A methionine on a helix of the target sits where the two chains of an antibody Fv meet, touched by both. The target is subunit delta of 2-oxoglutarate ferredoxin oxidoreductase from Actinomycetota.

Target sequence: MAATDPTDHTDTAAGRVSRGTLVIDTERCKGCELCIAACPPSVLEMSAEVNEMGYRFPVLHVGCTGCTACQMVCPDYVFDVYRFKKERPAGEASA

Starting Fv: VH: EVQLVQSGAEVKKPGESLKISCKGSGYDVTKYFLGWVRQMPGKGLEWMGLILFRVSHAEYSPSFQGQVTISADKSITTAYLQWSSLKASDTAMYYCARDNNDLGNAYDSWGQGTLVTVSS VL: DIVMTQTPLSSPVTLGQPASISCRSSQSTNAGYVPDLVSWLQQRPGQPPRLLIYEADYRFSGVPDRFSGSGAGTDFTLKISRVEAEDVGVYYCMQSYKLPRTFGGGTKVEIK

The two are predicted to dock like this:
């Protein structure tokens, strides 16, 4: 459940493709879990360990779309969101 | 297939309340944001805010914060834009649009618009 | 807020000739490998807007290939290689890099 390398825009595990990734500042997190609920592909979960303040923090799994939902709801500015450039329109292909 | 269908045109008086709707179909609304855009007569597009259906989380343009309420009922795939007390300056066309994270949050599907006319 | 400044305000064009619309953002719309999160919309008279270009230079499904987008950082361009009568309308750029989302002021394309 390691964070995806920002330069790697393809992940073939279980057929999922990561279209984005996050840089997570775990030491800012106060454990509110809003990001877990907000994540549309459900690729965030809370850690087993705690940060210096004693809170669990989010861990990113494969499948991030770079949508910014987590950043939007986070009161503690834990997330920077990155997107990978795509070769084809994703919406047209899925239609 | 992806469709956003808005409620019909409204003619209102200042001080009245109003709630207009935008119903999405043909896609899973909980995977996307939905934005609201105002266009005053003869003017450009103004971003009002958006909502994340999944958790009913709304964000507002500073220009519209406190002036409207954006909400959603995901069980009927419908977003709402609501005024508690309309003003004549609220006369405009209001669009909803899908904020598509697969396309860099471009607005790839638009409702037909709801014309709101507020006159004394 | 990221301000999107469009030029020209109006672009009268002879049928079959090219049109070029510029959009400048007040802040960069990318960070590293992140694509430029600028899109272009067309609004024909009496119609809702429709998406033409996303992520600066990707053509949306169903959009004719005479439309192309380019640019990076703060400077973005929409080009119509040969303007047709159906291209009359107002064109908007939009940034989706940060909240609030912001639109350019619009460029009216019309046949002269």
């Amino acid at each position: 459940m390691a964070a995806t390398d920002p330069t790697d825009h393809t992940d073939t595990a279980a057929g999922r493709v990561s279209r984005g990734t996050l840089v997570i500042d775990t030491e800012r997190c106060k454990g509110c879990e809003l990001c877990i609920a907000a994540c549309p592909p459900s690729v965030l979960e809370m850690s087993a360990e705690v940060n210096e303040m004693g809170y669990r923090f989010p861990v990113l799994h494969v499948g991030c779309t770079g949508c910014t939902a987590c950043q939007m709801v986070c009161p503690d500015y834990v997330f920077d969101v990155y997107r990978f450039k795509k070769e084809r329109p994703a919406g047209e292909a899925s239609a | 297939e992806v469709q956003l269908v808005q409620s019909g045109a409204e003619v209102k008086k200042p001080g009245e309340s109003l709630k207009i709707s935008c119903k999405g179909s043909g896609y899973d609304v909980t995977k996307y944001f939905l934005g609201w855009v105002r266009q005053m007569p003869g003017k450009g597009l103004e971003w009002m805010g958006l909502i994340l259906f999944r958790v009913s989380h709304a964000e507002y343009s500073p220009s519209f914060q406190g002036q409207v309420t954006i909400s959603a009922d995901k069980s009927i795939t419908t977003a709402y834009l609501q005024w508690s007390s309309l003003k004549a300056s609220d006369t405009a066309m209001y669009y909803c649009a899908r904020d598509n994270n697969d396309l860099g949050n471009a607005y790839d599907s638009w409702g037909q618009g709801t014309l709101v006319t507020v006159s004394s | 807020d990221i301000v999107m400044t469009q030029t020209p305000l109006s672009s009268p064009v002879t049928l079959g000739q090219p049109a070029s619309i510029s959009c400048r953002s007040s802040q960069s719309t990318n960070a590293g490998y992140v694509p430029d999160l600028v899109s272009w919309l067309q609004q024909r008279p009496g119609q809702p807007p429709r998406l033409l270009i996303y992520e600066a230079d990707y053509r949306f499904s169903g959009v004719p290939d005479r439309f192309s987008g380019s640019g990076a950082g703060t400077d973005f361009t929409l080009k119509i290689s040969r303007v047709e009568a159906e291209d009359v309308g107002v064109y908007y750029c939009m940034q989706s890099y940060k909240l609030p989302r912001t639109f350019g002021g619009g460029t009216k394309v019309e046949i002269k």

All structures and binding effects here come from computational prediction, not laboratory measurement. Numbering is sequential along each chain. Each round edits the parent sequence, meaning the best design so far.

## Round 1: CDR-H3 asparagines

Q: Heavy-chain Asn101 hydrogen-bonds to target Thr65 and Arg83 and touches Cys67; heavy-chain Asn105 also bonds to Arg83. Does N101Q+N105Y impair binding?

A: Yes, predicted binding is impaired, and no reliable pose emerges. The larger side chains may disrupt these bonds, though either edit could be responsible.

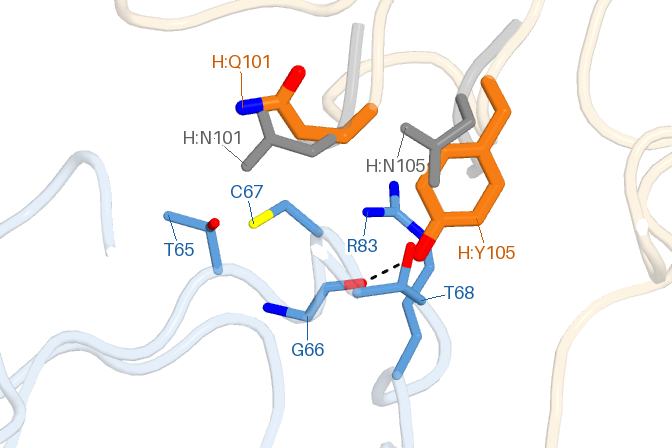
Heavy-chain N101Q+N105Y near target Thr65, Cys67 and Arg83, with old side chains gray, new ones orange and target residues blue. Here and below, any dashes link polar atoms that lie close in one sampled model; the discussion ignores those that don't recur across predictions.

## Round 2: CDR-H2 charges

Q: Heavy-chain Arg54 hydrogen-bonds to target Ser42 and the backbone of Ala37, Cys39 and Pro40; heavy-chain Glu59 grazes target Met72. Is R54F+E59Q likely to be harmful?

A: Yes, it is predicted to be harmful, and the pose is uncertain. Phenylalanine cannot donate arginine's hydrogen bonds, a plausible cause that this pair does not isolate.

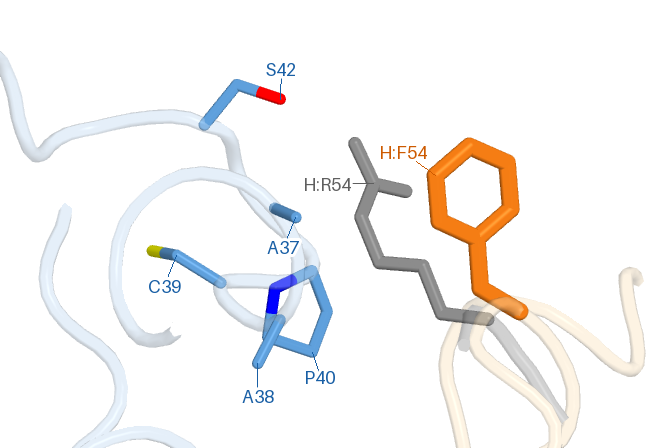
Heavy-chain R54F, overlaid on the parent's pose, beside target Ala37, Cys39, Pro40 and Ser42.

## Round 3: A histidine and a framework tyrosine

Q: Heavy-chain His57 rests against target Val73, while light-chain Tyr54 has no consistent contact. Is heavy-chain H57W + light-chain Y54M a tighter or looser binder than the parent sequence?

A: Far looser, by prediction, with no dependable placement. Tryptophan may crowd the target helix, or the framework tyrosine may support nearby loops.

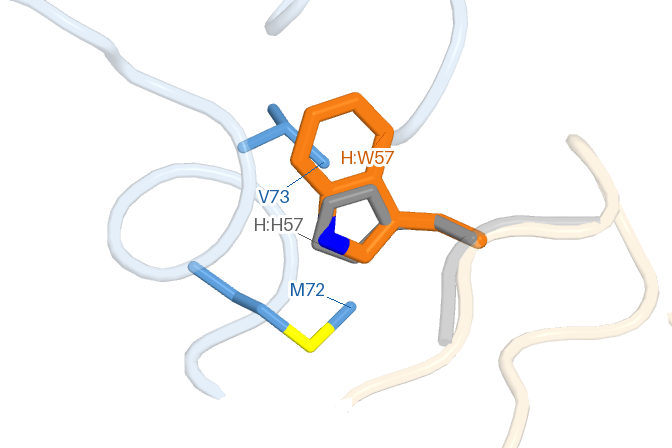
Heavy-chain H57W beside target Met72 and Val73.

## Round 4: A ring and a charge

Q: Heavy-chain Phe33 covers target Ala69 and Met72, and heavy-chain Arg54 grips the backbone around target Cys39. Does F33N+R54F leave binding better or worse?

A: Much worse in the model, which settles on no pose. Giving up a hydrophobic contact along with arginine's hydrogen bonds probably compounds the loss.

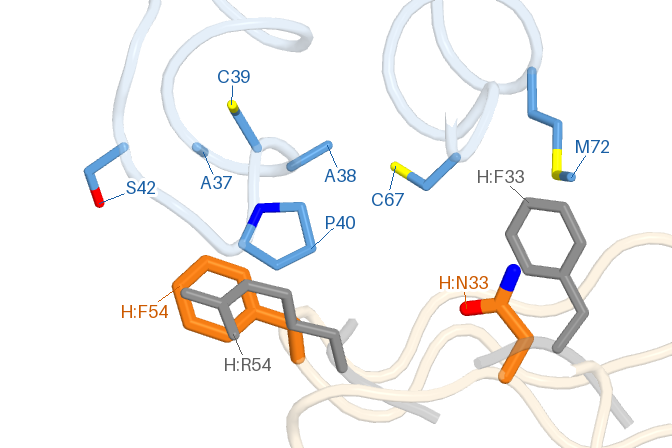
Heavy-chain F33N+R54F with target Ala37, Cys39, Ser42, Cys67 and Met72.

## Round 5: A longer acid

Q: Heavy-chain Asp102 forms a salt bridge with target Arg19, and its backbone bonds to target Lys86. Does D102E impair binding?

A: No; predicted binding is about the same, and the parent sequence stays. Glutamate loses both interactions, instead leaning on Arg19 and bonding to it through its own backbone. The salt bridge appears replaceable.

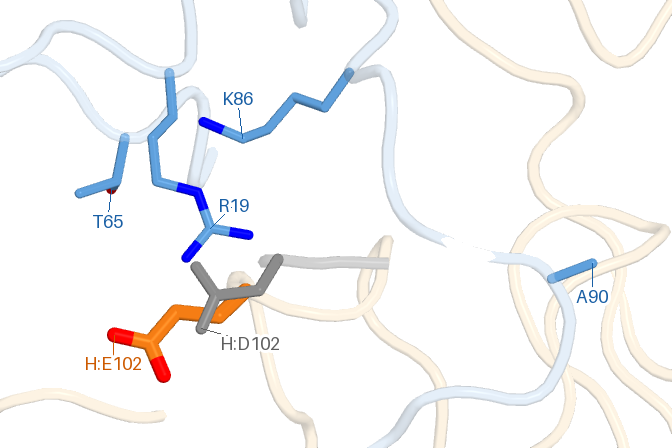
Heavy-chain D102E with target Arg19, Thr65 and Lys86.

## Round 6: CDR-H3 and CDR-L1

Q: Heavy-chain Asp102 still pairs with target Arg19, and light-chain Pro35 lies along target Arg83, Phe84 and Lys85. Is heavy-chain D102Y + light-chain P35V likely to be harmful?

A: No, it is predicted to help, and both edits enter the parent sequence. The pose shifts: tyrosine meets target Thr7 and Thr65, valine retains only Lys85, and heavy-chain Arg54 stops packing against target Pro40. The ring's broad surface or a loop freed from proline could explain the gain.

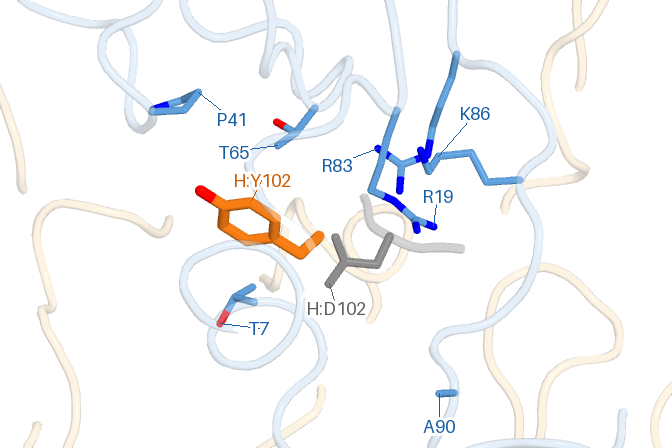
Heavy-chain D102Y among target Thr7, Arg19, Thr65 and Lys86.

## Round 7: A CDR-H1 tyrosine

Q: Heavy-chain Tyr32 touches and hydrogen-bonds to target Thr7. Is Y32V a tighter or looser binder than the parent sequence?

A: Neither; computed affinity roughly matches, and the edit is set aside. Valine makes no lasting contact, while heavy-chain Arg54 regains its packing against target Pro40. The Thr7 contact seems dispensable.

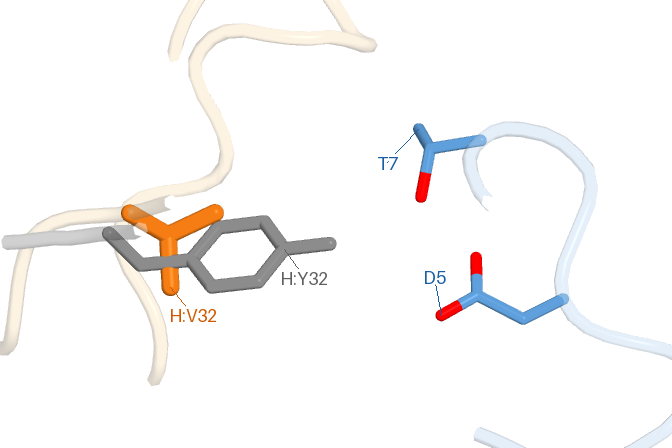
Heavy-chain Y32V near target Asp5 and Thr7.

## Round 8: Larger side chains

Q: Heavy-chain Lys31 brushes target Asp11 and Pro40; heavy-chain Val55 sits against target Ala37 and Ala38. Does K31W+V55M leave binding better or worse?

A: Far worse, as predicted, and without a trustworthy pose. A close fit against the alanines may leave little room for methionine, although tryptophan could also interfere.

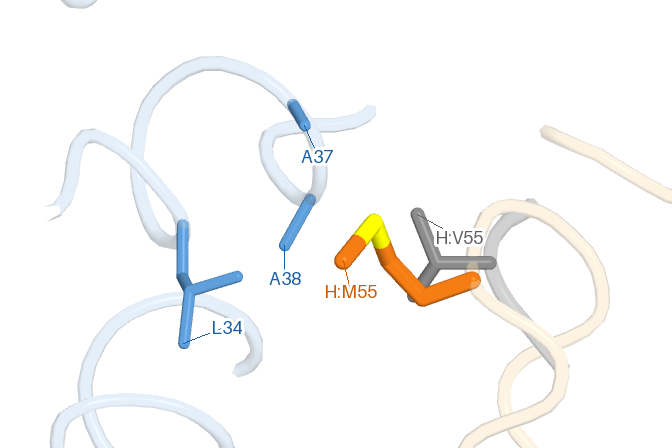
Heavy-chain V55M beside target Leu34, Ala37 and Ala38.

## Round 9: Added charges

Q: Heavy-chain Asn100 lightly contacts target Thr7, as light-chain Tyr58 does target Lys86. Does heavy-chain N100R + light-chain Y58E impair binding?

A: Yes, modelled binding weakens. Yet arginine gains a salt bridge with target Asp5 and a hydrogen bond to Thr7, glutamate rests on Lys86, and heavy-chain Arg54 again packs against target Pro40. These contacts do not explain the loss.

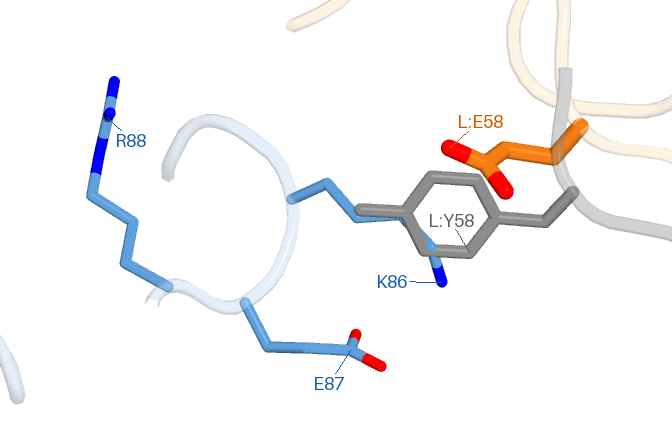
Light-chain Y58E beside target Lys86, Glu87 and Arg88.

## Round 10: An acid in CDR-L1

Q: Light-chain Val34 lies against target Tyr82 and Arg83, sharing a backbone hydrogen bond with the latter. Is V34D likely to be harmful?

A: No, the predicted benefit is large, and V34D joins the parent sequence. Aspartate itself only grazes target Lys85, but the pose shifts. Light-chain Ala31 now pairs with the Arg83 backbone, and light-chain Val35 reaches target Phe84. The gain probably reflects a reseated loop, perhaps helped by negative charge near this basic stretch.

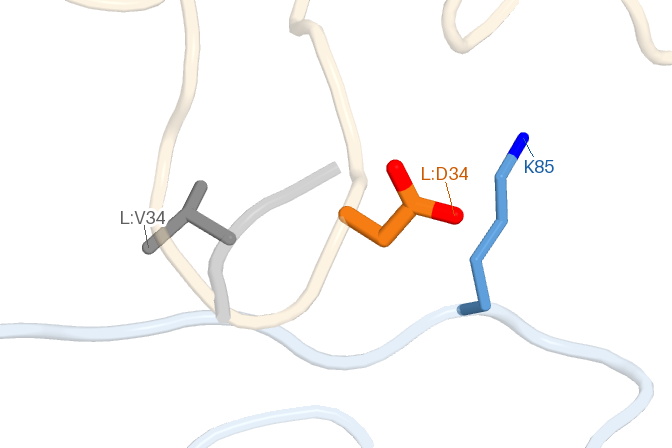
Light-chain V34D near target Lys85, with the old binder overlaid on the new pose.

## Round 11: From ring to chain

Q: Heavy-chain Phe33 now covers target Cys67, Ala69 and Met72. Is F33M a tighter or looser binder than the parent sequence?

A: Neither; expected affinity is similar, and phenylalanine stays. Methionine keeps only Met72, and heavy-chain Arg54 loses packing against target Cys39. New contacts may compensate, as heavy-chain Leu52 and Asn101 settle against target Ala69 and Thr65, respectively.

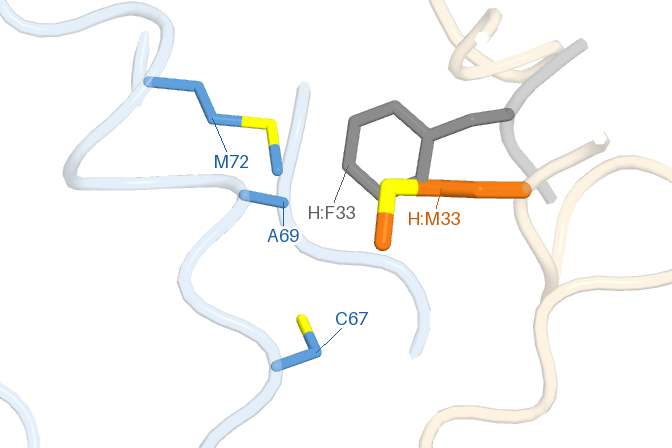
Heavy-chain F33M with target Cys67, Ala69 and Met72.

## Round 12: One smaller, one larger

Q: Heavy-chain Tyr102 rests on target Thr65, and both it and light-chain Ala31 bond through their backbones to target Arg83. Does heavy-chain Y102S + light-chain A31W leave binding better or worse?

A: Much worse, by prediction. In a shifted pose, serine's backbone bonds to target Lys86, tryptophan finds no stable partner, and heavy-chain Asn101 loses its bond to Thr65. Disruption around Arg83 and Thr65 likely matters, whichever edit causes it.

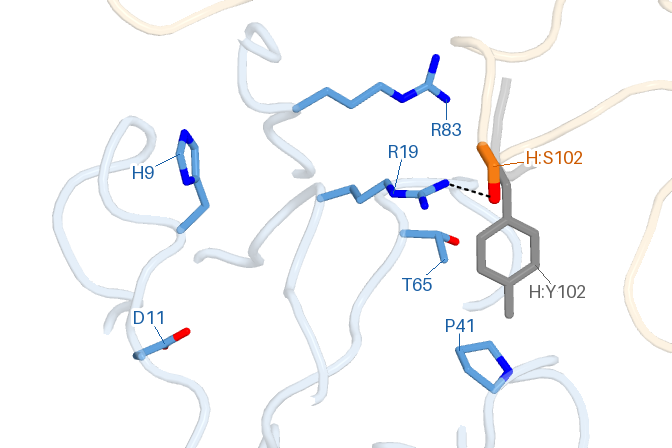
Heavy-chain Y102S among target Arg19, Pro41, Thr65 and Arg83.

## Round 13: CDR-H2 and CDR-H3

Q: Heavy-chain Leu52 touches target Ala38, while heavy-chain Asn101 engages target Thr65, Cys67 and Arg83. Does L52I+N101S impair binding?

A: No, it improves predicted binding, and the parent sequence takes both edits. Isoleucine contacts target Ala69 and Met72 instead, while serine preserves asparagine's interactions. Better hydrophobic packing or a more compact partner for Thr65 may be responsible.

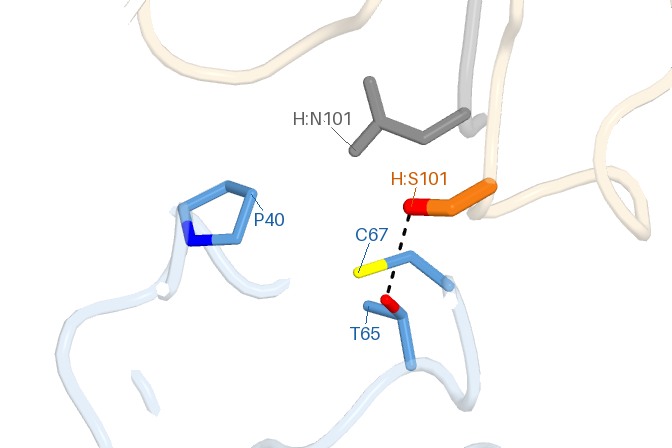
Heavy-chain N101S with target Pro40, Thr65 and Cys67.

## Round 14: Trading hydroxyls

Q: Heavy-chain Phe33 covers target Cys67, Ala69 and Met72; light-chain Tyr33 lies along target Tyr82, Arg83 and Phe84. Is heavy-chain F33Y + light-chain Y33F likely to be harmful?

A: Yes, the predicted harm is large. The new tyrosine keeps its packing and adds hydrogen bonds to the Cys67 and Ala69 backbone, while the new phenylalanine loses Arg83. Burying a hydroxyl may be costly, but the contacts hardly explain so large a drop.

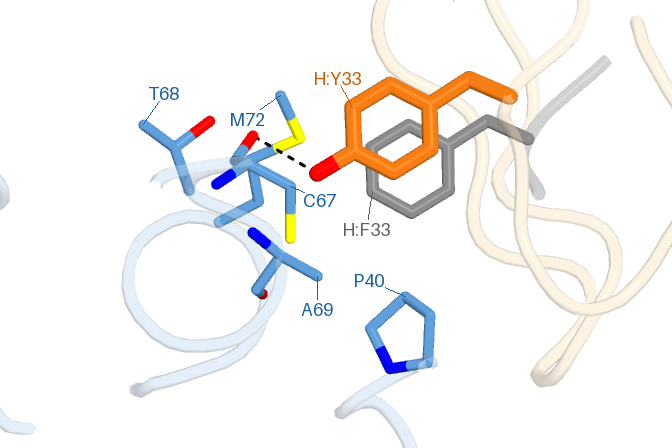
Heavy-chain F33Y beside target Cys67, Ala69 and Met72.

## Round 15: From acid to hydrocarbon

Q: Heavy-chain Glu59 now leans on target Met72. Is E59L a tighter or looser binder than the parent sequence?

A: Looser in the model, so glutamate stays. Leucine still touches Met72, but light-chain Tyr58 loses target Arg88. The local contacts offer no clear explanation.

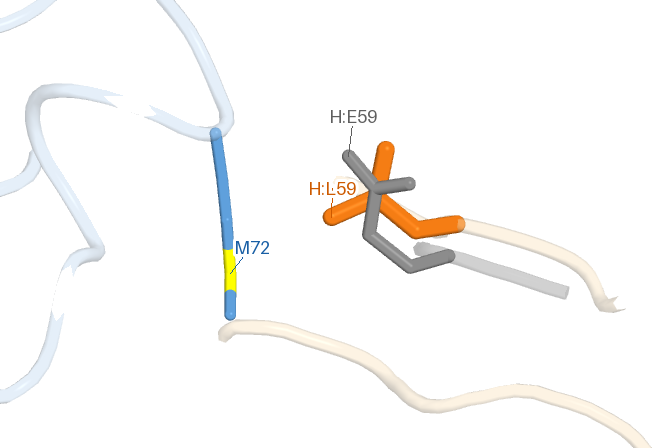
Heavy-chain E59L beside target Met72.

## What the predictions favor

The best design, from round 13, carries heavy-chain L52I+N101S+D102Y and light-chain V34D+P35V. It is predicted to bind far better than the start, with a confidently modelled interface.

Final Fv: VH: EVQLVQSGAEVKKPGESLKISCKGSGYDVTKYFLGWVRQMPGKGLEWMGLIIFRVSHAEYSPSFQGQVTISADKSITTAYLQWSSLKASDTAMYYCARDNSYLGNAYDSWGQGTLVTVSS VL: DIVMTQTPLSSPVTLGQPASISCRSSQSTNAGYDVDLVSWLQQRPGQPPRLLIYEADYRFSGVPDRFSGSGAGTDFTLKISRVEAEDVGVYYCMQSYKLPRTFGGGTKVEIK

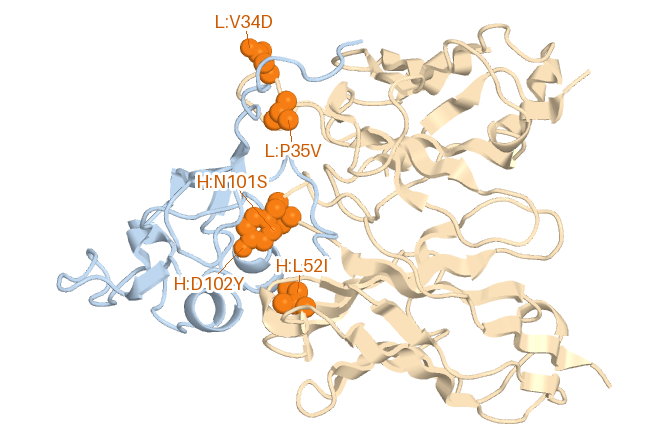
The final complex, with the target pale blue, the binder pale orange and side chains that differ from the start as orange spheres.

Around target Ala69 and Met72, the predictions favor hydrophobic side chains: heavy-chain Phe33 (methionine is tolerated), Leu50 and Ile52, with light-chain Leu99. Near target Ala37 and Cys39, they favor heavy-chain Arg54 as a hydrogen-bond donor beside compact Val55. Target Thr65 suits a small polar residue at heavy-chain 101 and an aromatic ring at 102.

Along target Tyr82 to Arg88, they favor light-chain Asp34, with neighboring Ala31 pairing backbones and Tyr33 and Val35 packing alongside. Light-chain Glu55 and Asp57 add salt bridges to this basic stretch, though no round tests them.

The predictions argue against leucine at heavy-chain 59. More tentatively, because these edits come in pairs, they discourage removing heavy-chain Arg54, adding polarity at heavy-chain 33, or enlarging heavy-chain 55, 57 or 101 or light-chain 31.